# Shaping a minibinder for a flavin reductase family protein

A phenylalanine sits on a strand of this target, an Actinomycetes protein of the flavin reductase family, just along the chain from a pair of arginines. Its oily ring belongs to a site that mixes strands, helices and loops, and the binder offered to that site is a 65-residue miniprotein. All structures and outcomes here are computed, and none is measured in the lab.

Target sequence: MIDRETFVEVMGGVCAPVTVVTATTADGRPHGCTVSSFASLSLTPPLASFALDRASSLLAHLQPGDRVGVNILSAHQQGLASTFARRGQGPGLKFDGVTWTVRAGLPYLPESAGWTAGRVERHVDGGDHVLLIVHLEEAESTSMAPLIYARRLFGTHSLLAAAS

Starting binder: GDETLDVFVEFDEEENLYRGDLYVYEDGDVDFYREYMEKQPDDDYSDEELEDIFENLYYFYKDNY

This is the structural model for those sequences.
């Protein structure tokens, strides 16, 4: 059995993108959550995946068939990563004071490093998390340096920072 | 149970990093976490804002790992 400290130390060393996963609730309010597990899964069909903690209030709005947006944060958006990691807030409240707009019917965070949007294909049991597989319908990459998390450090790749 | 956090943030000019030291109290135990964030050119955070940022980044870490 791998102990908790070893697991966290190893997995925290795997460089991860920092994203804000967004949804629009049935009553039209924006909701979102900071996620570091976003990954490419398939090109044909175009699939991506990410995991949500089973306690996440966002999960209720991302059932199979629901629309989902993924805002790939840029290096200057670490404040947004913090805002959308905040606990104890329901739909809409995290967006107070945030610059955002609607894109394809979903909450979009301008000046991000990238954007994907699609539909939840299915949930897969992942222990204390649920893995969501998303069929992508839209994607855009920008020239903004991506926000990266590794070993409890938020930043970007040094070559990307130097090229800007 | 409820957690209580003490957060201390310093800026390291040589590395251009904010360093957050977090003491997490739960059920009579204390754990220590250290987190880092690169300073962006236009950042102008107060001490209170940095402490809030690092508290929320701790929950990002806890919720994703």
């Amino acid at each position: 059995m791998i102990d908790r400290e070893t697991f966290v130390e190893v997995m925290g060393g795997v460089c991860a993108p920092v994203t804000v996963v967004t949804a629009t609730t049935a009553d039209g309010r924006p909701h979102g959550c900071t996620v570091s597990s976003f990954a490419s899964l398939s090109l044909t069909p175009p699939l991506a995946s990410f995991a949500l903690d089973r306690a996440s209030s966002l999960l209720a709005h991302l059932q199979p068939g629901d629309r989902v947006g993924v805002n790939i944060l840029s290096a200057h958006q670490q404040g947004l990563a913090s805002t959308f990691a905040r606990r104890g807030q329901g739909p809409g409240l995290k967006f107070d004071g945030v610059t955002w707009t609607v894109r394809a019917g979903l909450p979009y965070l301008p000046e991000s490093a990238g954007w994907t949007a699609g539909r939840v294909e299915r949930h897969v049991d992942g222990g204390d998390h649920v893995l969501l597989i998303v069929h992508l319908e839209e994607a855009e990459s920008t020239s903004m340096a991506p926000l990266i998390y590794a070993r409890r450090l938020f930043g970007t790749h040094s070559l990307l920072a130097a090229a800007s | 149970g409820d957690e209580t956090l003490d957060v201390f943030v310093e800026f390291d000019e040589e590395e251009n990093l904010y360093r957050g030291d977090l003491y997490v109290y739960e059920d009579g135990d204390v754990d220590f976490y250290r987190e880092y964030m690169e300073k962006q050119p236009d950042d102008d955070y107060s001490d209170e804002e940095l402490e809030d940022i690092f508290e929320n980044l701790y929950y990002f870490y806890k919720d994703n790992y």

Each mutant is built on the best design so far, called the reference, and compared with it. Substitutions are always in the binder. The starting design is the first reference, and the prediction cannot place it on the target with confidence.

## 1. E38P

Q: What does E38P do in the binder's third strand?

A: It gives a predicted loss. Proline removes a negative charge and a backbone NH, but neither version docks convincingly, so no contact explains the result.

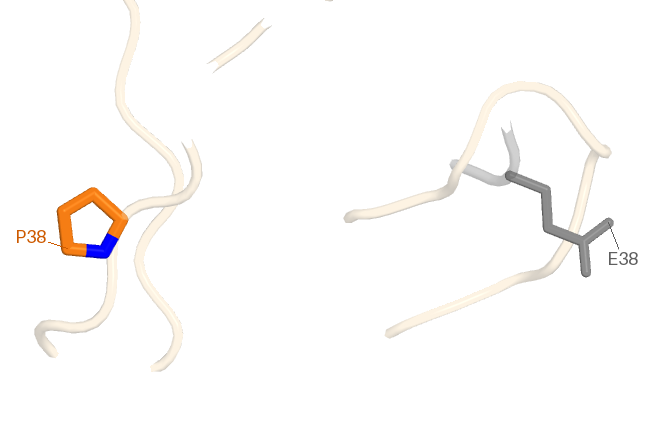
E38P with the old binder laid onto the new pose and no target residue near enough to draw; close-ups show old side chains in gray, new ones in orange and target residues in blue. Throughout, dashed lines are the polar contacts of just the one model drawn; the text goes by what most predictions agree on, which may be fewer bonds.

## 2. Q40D/D63F/Y65R

Q: How does the binder fare with Q40D/D63F/Y65R?

A: The outcome is a predicted loss. Loop positions 40 and 65 acquire charges, while helix position 63 swaps its charge for a ring. The pose stays uncertain, and the three effects cannot be separated.

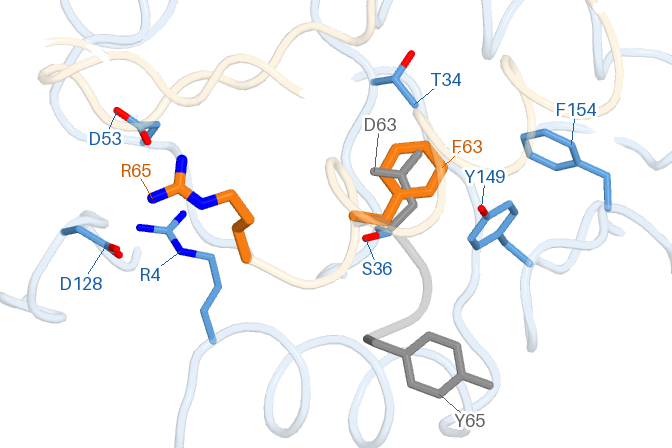
D63F and Y65R, old binder laid onto the new pose, with target residues including R4, S36, D53 and Y149.

## 3. Y61F

Q: What follows when Y61F takes a hydroxyl off the helix?

A: A predicted loss follows. The ring becomes less polar, but without a dependable pose there is no telling what it faces.

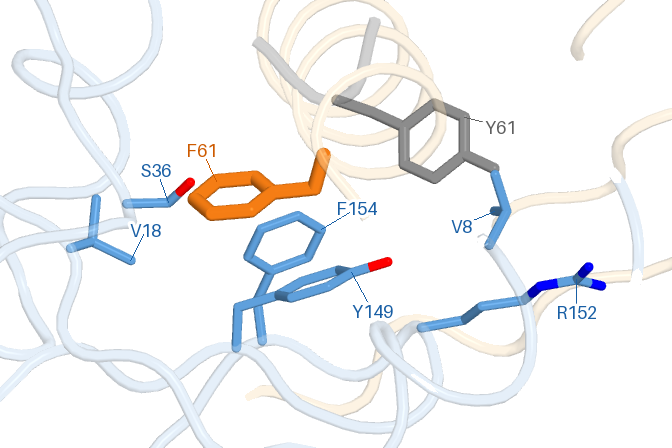
Y61F with target residues including V8, Y149, R152 and F154.

## 4. R34D

Q: How does R34D, a charge reversal in the third strand, turn out?

A: It registers as a predicted loss. An already acidic binder becomes more so, though no reliable contacts link that to the result.

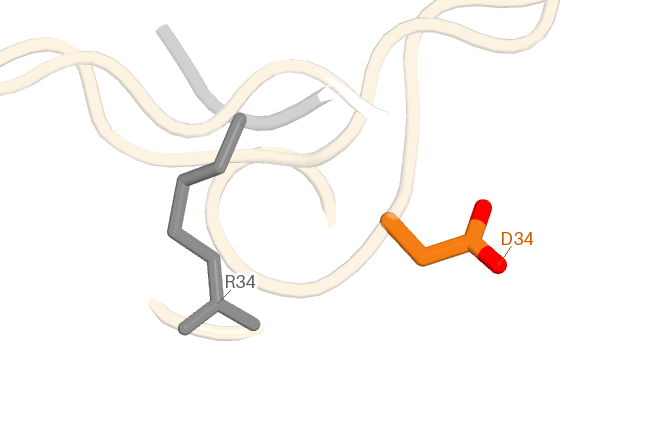
R34D, old binder laid onto the new pose, with no target residue within drawing range.

## 5. D63E

Q: What is the effect of D63E in the helix?

A: The effect is a predicted loss. Glutamate holds the same charge one carbon farther out, and the binder's placement remains unresolved.

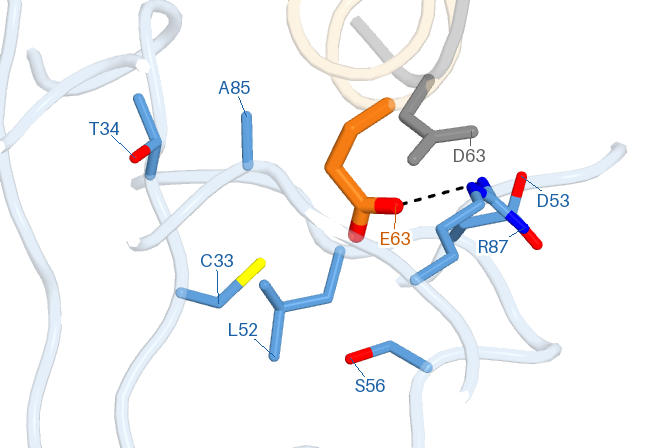
D63E with target residues including T34, D53, A85 and R87.

## 6. E38D

Q: And E38D, which shortens an acid in the third strand?

A: This mutant shows a predicted loss. Aspartate generally suits strands less well than glutamate, but with neither design firmly placed, that explanation is a guess.

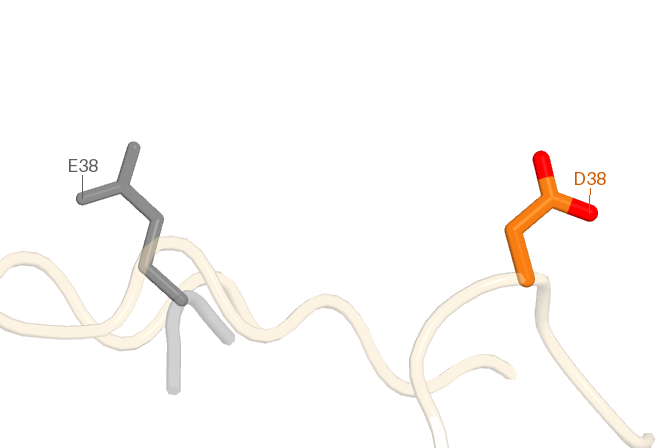
E38D, old binder laid onto the new pose, with no target residue close enough to appear.

## 7. E35N/D52G/F60L

Q: What comes of combining E35N/D52G/F60L?

A: Together they bring a predicted loss. The strand and helix each shed an acid, and the helix takes on a flexible glycine and loses a ring. No trustworthy pose emerges to single out any of them.

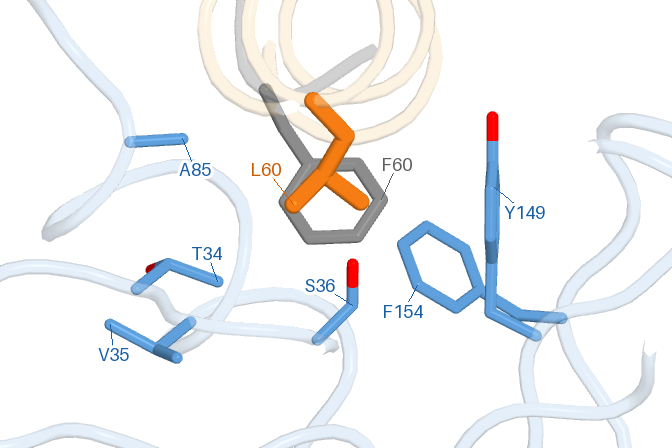
F60L with target T34, V35, S36, A85, Y149 and F154.

## 8. F60W

Q: How does the helix take F60W?

A: The larger ring comes with a predicted loss. Tryptophan needs more room than phenylalanine, but the docking is too uncertain to diagnose a clash.

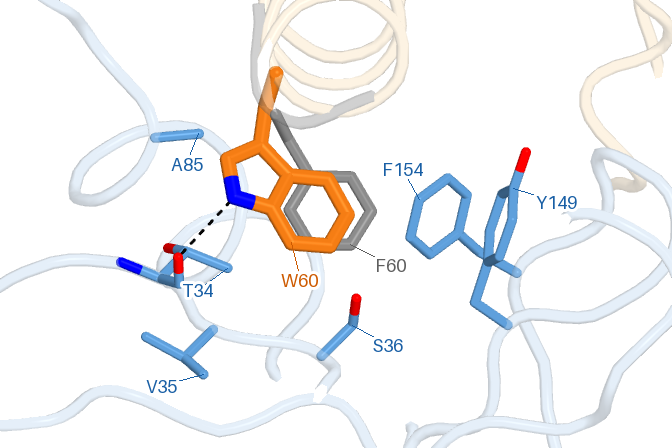
F60W with target T34, V35, S36, A85, Y149 and F154.

## 9. Y59R

Q: What happens when Y59R puts a positive charge on the helix?

A: The result is a predicted loss, again with no reliable contacts to interpret. The starting design remains the reference.

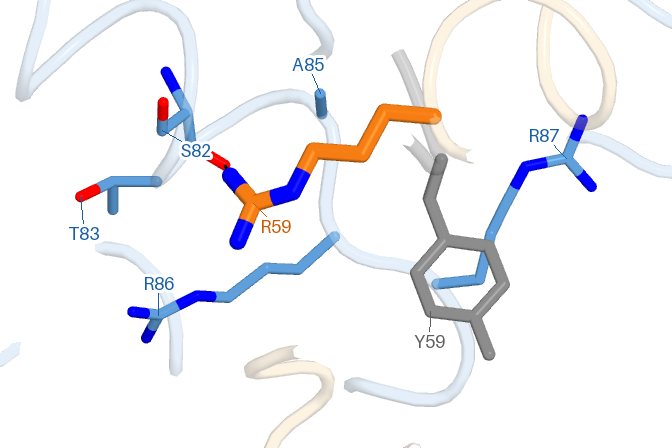
Y59R with target S82, T83, A85, R86 and R87.

## 10. Y33F

Q: What does Y33F do in the third strand?

A: It produces a large predicted gain and becomes the reference. The binder now has a credible pose, with F33 resting against target R152.

Arginine is charged at its tip, but its flat guanidinium group and hydrocarbon stem both make good surfaces for a ring. Tyrosine has that ring too, so the difference presumably lies in its hydroxyl, which may be hard to fit or costly to pull out of water. With no firm earlier pose, the exact cause stays open.

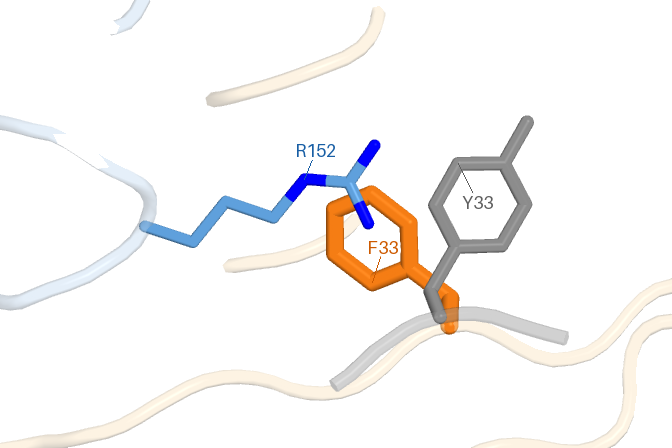
Y33F with target R152.

## 11. E35Q

Q: How does E35Q, an acid turned amide in the same strand, compare?

A: It earns a predicted gain and is carried forward. Binder E35 only grazes target R152, whereas Q35 lies against it and hydrogen bonds to target Y149. Elsewhere, binder E38 gives up a hydrogen bond to the backbone of target T156.

An acid might seem the natural partner for arginine, yet E35 forms no salt bridge here. The neutral amide is probably easier to bury, and it can donate hydrogen bonds as well as accept them.

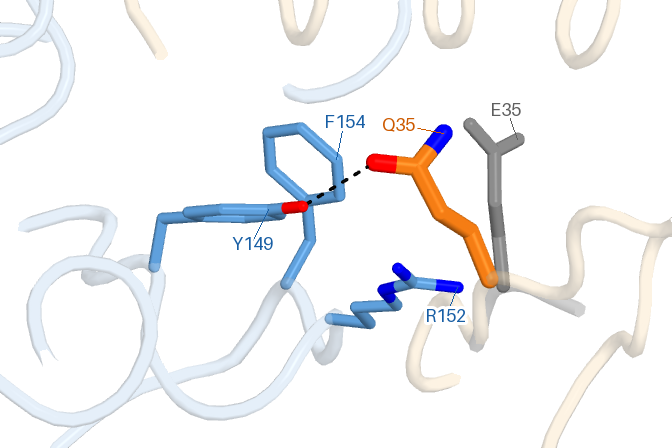
E35Q with target Y149, R152 and F154.

## 12. M37F/E38P/Y61F

Q: What is the combined effect of M37F/E38P/Y61F?

A: The trio delivers a predicted gain, and all three pass into the reference. Binder F37 covers target Q78 and F154, as the methionine does. P38 keeps a backbone hydrogen bond to target Q78. Having no NH, it loses the backbone pairing with target F154 and leans on that residue instead. In the helix, F61 gives up the tyrosine's hydrogen bond to target R152 but extends its packing from target V8 to G12, Y149 and R152 as well.

The strand's grip shifts too. Binder R34 and Q35 gain backbone-mediated hydrogen bonds with target R152, and binder Y36 settles against that arginine while losing its backbone pairing with target F154. Binder Q40 and I53 stop packing against target A75 and S82, respectively.

Better nonpolar packing may outweigh the lost bonds, but no one substitution can claim the credit. E38P and Y61F are each a predicted loss alone in the starting design, so their effect seems to depend on context.

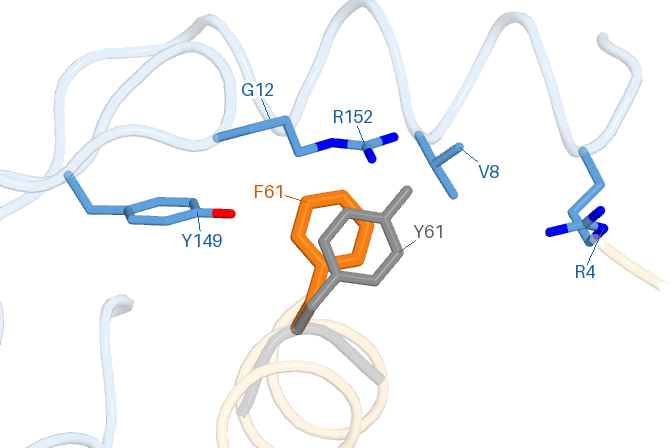
Y61F with target R4, V8, G12, Y149 and R152.

## 13. F60Y

Q: What does adding a hydroxyl with F60Y do in the helix?

A: It causes a large predicted loss. Binder F60 nestles among target T34, S36, Y149 and F154. Y60 hydrogen bonds to the backbones of T34 and S36 and to the S36 side chain. It still touches T34 and reaches target A85, but leaves both aromatic partners.

Other contacts rearrange. Binder F61 moves from target V8 to F154, binder I53 meets target S82, and binder N64 bonds to target H129. Meanwhile binder R34 and Q40 lose their hydrogen bonds to target R152 and A75. The hydroxyl apparently finds partners at the price of displacing a well-seated ring, so new hydrogen bonds need not mean a better design.

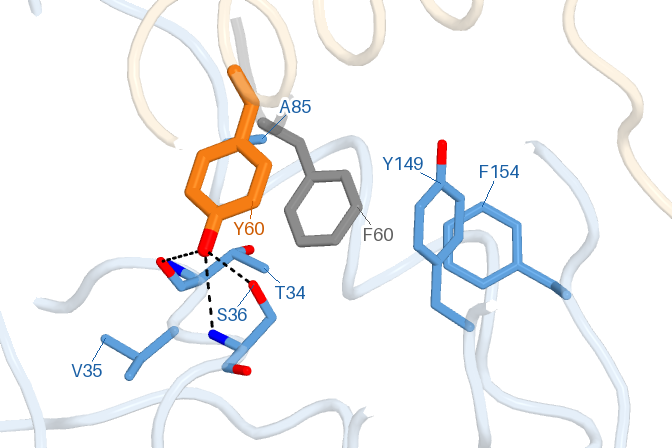
F60Y with target T34, V35, S36, A85, Y149 and F154.

## 14. Q40L

Q: How does Q40L play out in the loop after the third strand?

A: The prediction is essentially unchanged, and the reference keeps Q40. Leucine preserves the packing against target H76 and Q78 but cannot make glutamine's hydrogen bond to the backbone of target A75. Binder N56 also loses its bond to the backbone of target S82. This suggests that filling the space matters more here than polarity.

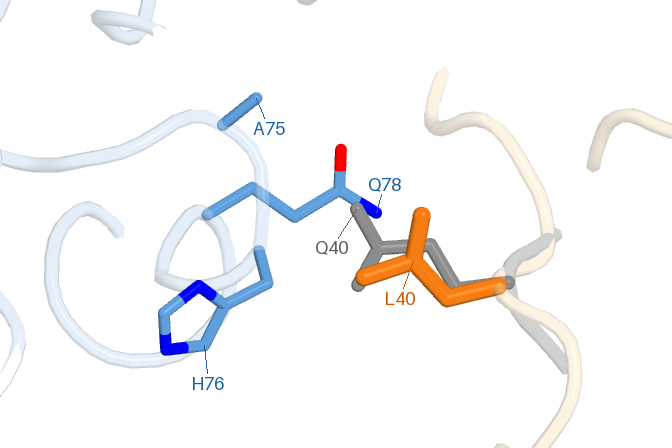
Q40L with target A75, H76 and Q78.

## 15. Y59R

Q: What does Y59R do in the helix of the current reference?

A: This time the predicted loss is large. Binder Y59 lies against target R87, and with R59 the complex no longer has a dependable pose. Replacing a ring with a positive charge beside an arginine plausibly turns packing into repulsion, which also fits the direction of mutant 9.

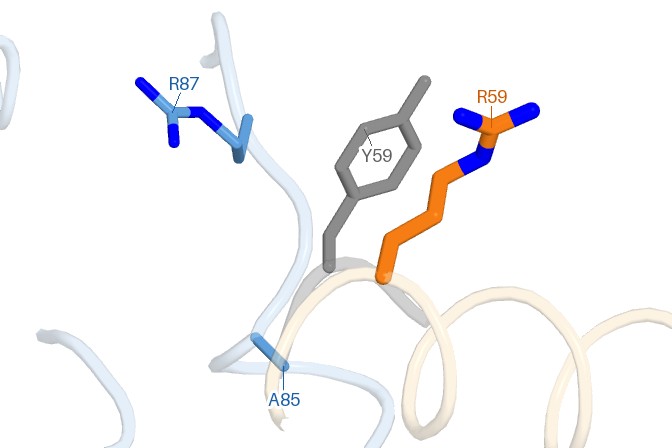
Y59R with target A85 and R87.

## 16. F33E

Q: How does F33E, an acid in place of a strand ring, fare?

A: It suffers a large predicted loss. Binder F33 rests on target R152, and although glutamate could in principle pair with that arginine, the mutant cannot be placed reliably. Opposite charge seems a poor replacement for a broad nonpolar face.

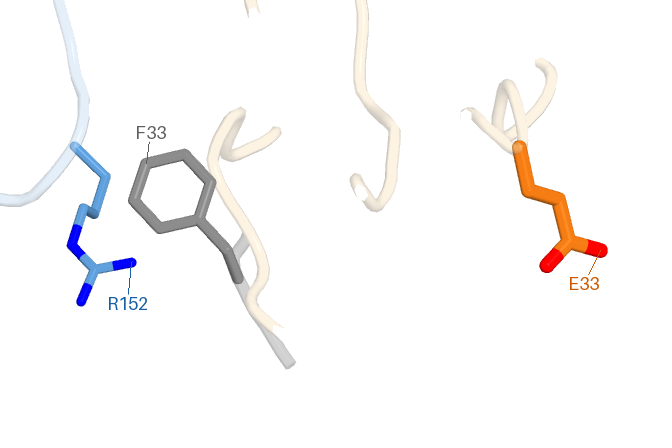
F33E with target R152, the mutant laid onto the earlier design's pose.

## 17. N64I

Q: What comes of N64I at the end of the helix?

A: A predicted loss results. Binder N64 hydrogen bonds to the backbones of target T34 and S36 and fits against V35 and S36. Isoleucine abandons all of these and touches target Y149 instead. Its neighbor, binder Y65, slides toward target F7 and V8, losing contact with G12 and Y149 and a hydrogen bond to S36.

Exposed target backbone needs polar partners, so the small amide probably anchors the helix end in a way that a branched hydrocarbon cannot.

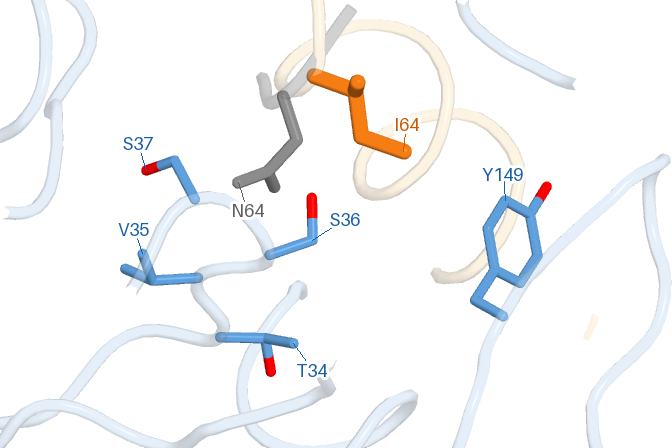
N64I with target T34, V35, S36, S37 and Y149.

## 18. F33H

Q: What happens with F33H, a different ring in the third strand?

A: The model returns a large predicted loss. Where binder F33 sits against target R152, H33 leaves the binder without a convincing pose. Histidine is smaller and more polar. Taken with tyrosine and glutamate, it suggests that this position needs a wholly nonpolar side chain and that being aromatic is not enough.

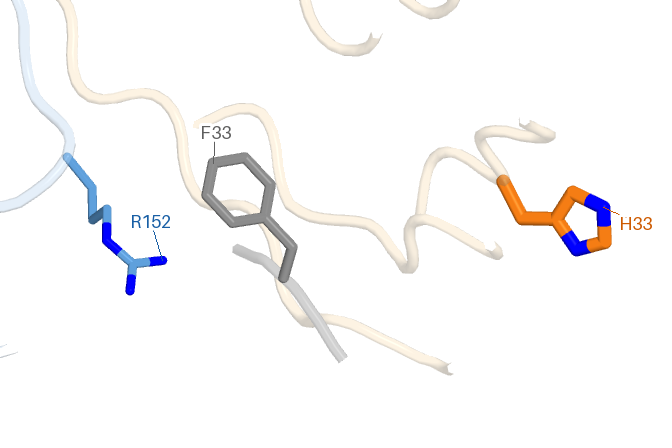
F33H with target R152, the mutant laid onto the earlier design's pose.

## What this target wants

The best design overall is mutant 12, which carries Y33F/E35Q/M37F/E38P/Y61F. It has a confidently modelled interface and shows a large predicted gain over the start.

Final binder: GDETLDVFVEFDEEENLYRGDLYVYEDGDVDFFRQYFPKQPDDDYSDEELEDIFENLYYFFKDNY

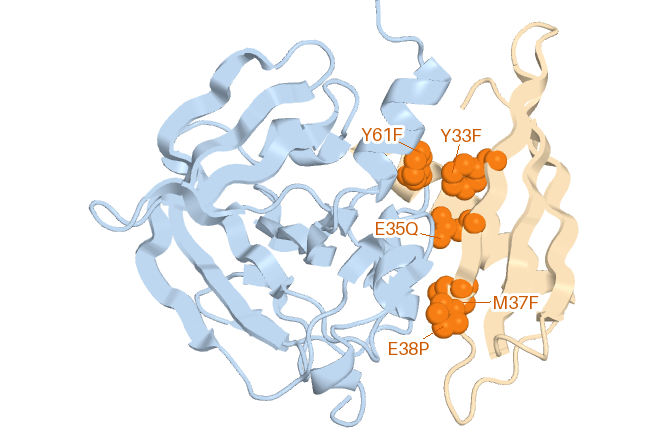
The whole final complex, with the target pale blue, the binder pale orange and side chains that differ from the start as orange spheres.

The predictions favor a binder that surrounds target Y149, R152 and F154 with a strand and a helix. In the strand, they favor phenylalanine at 33 against target R152 and a neutral amide at 35 bonded to target Y149. Binder R34 and Y36 add backbone hydrogen bonds to R152. Binder F37 and P38 cover target F154, though they are supported only as a package with F61, which reaches target V8 and G12.

In the helix, the predictions favor phenylalanine at 60 against target Y149 and F154, tyrosine at 59 against target R87, and asparagine at 64 to meet the backbone of target T34 and S36. Loop position 40 accepts glutamine or leucine. Modelled salt bridges join binder D31, D52 and D63 to target R4, R86 and R87, respectively, but their individual worth is not established, and D63 also lies near the like charge of target D53.

The predictions argue against polar or charged side chains at binder position 33, a hydroxyl on the ring at 60, a positive charge at 59 and a branched hydrocarbon at 64. They favor keeping nonpolar rings seated on the target's aromatics and arginines, with amides placed where a hydrogen-bond partner is already within reach.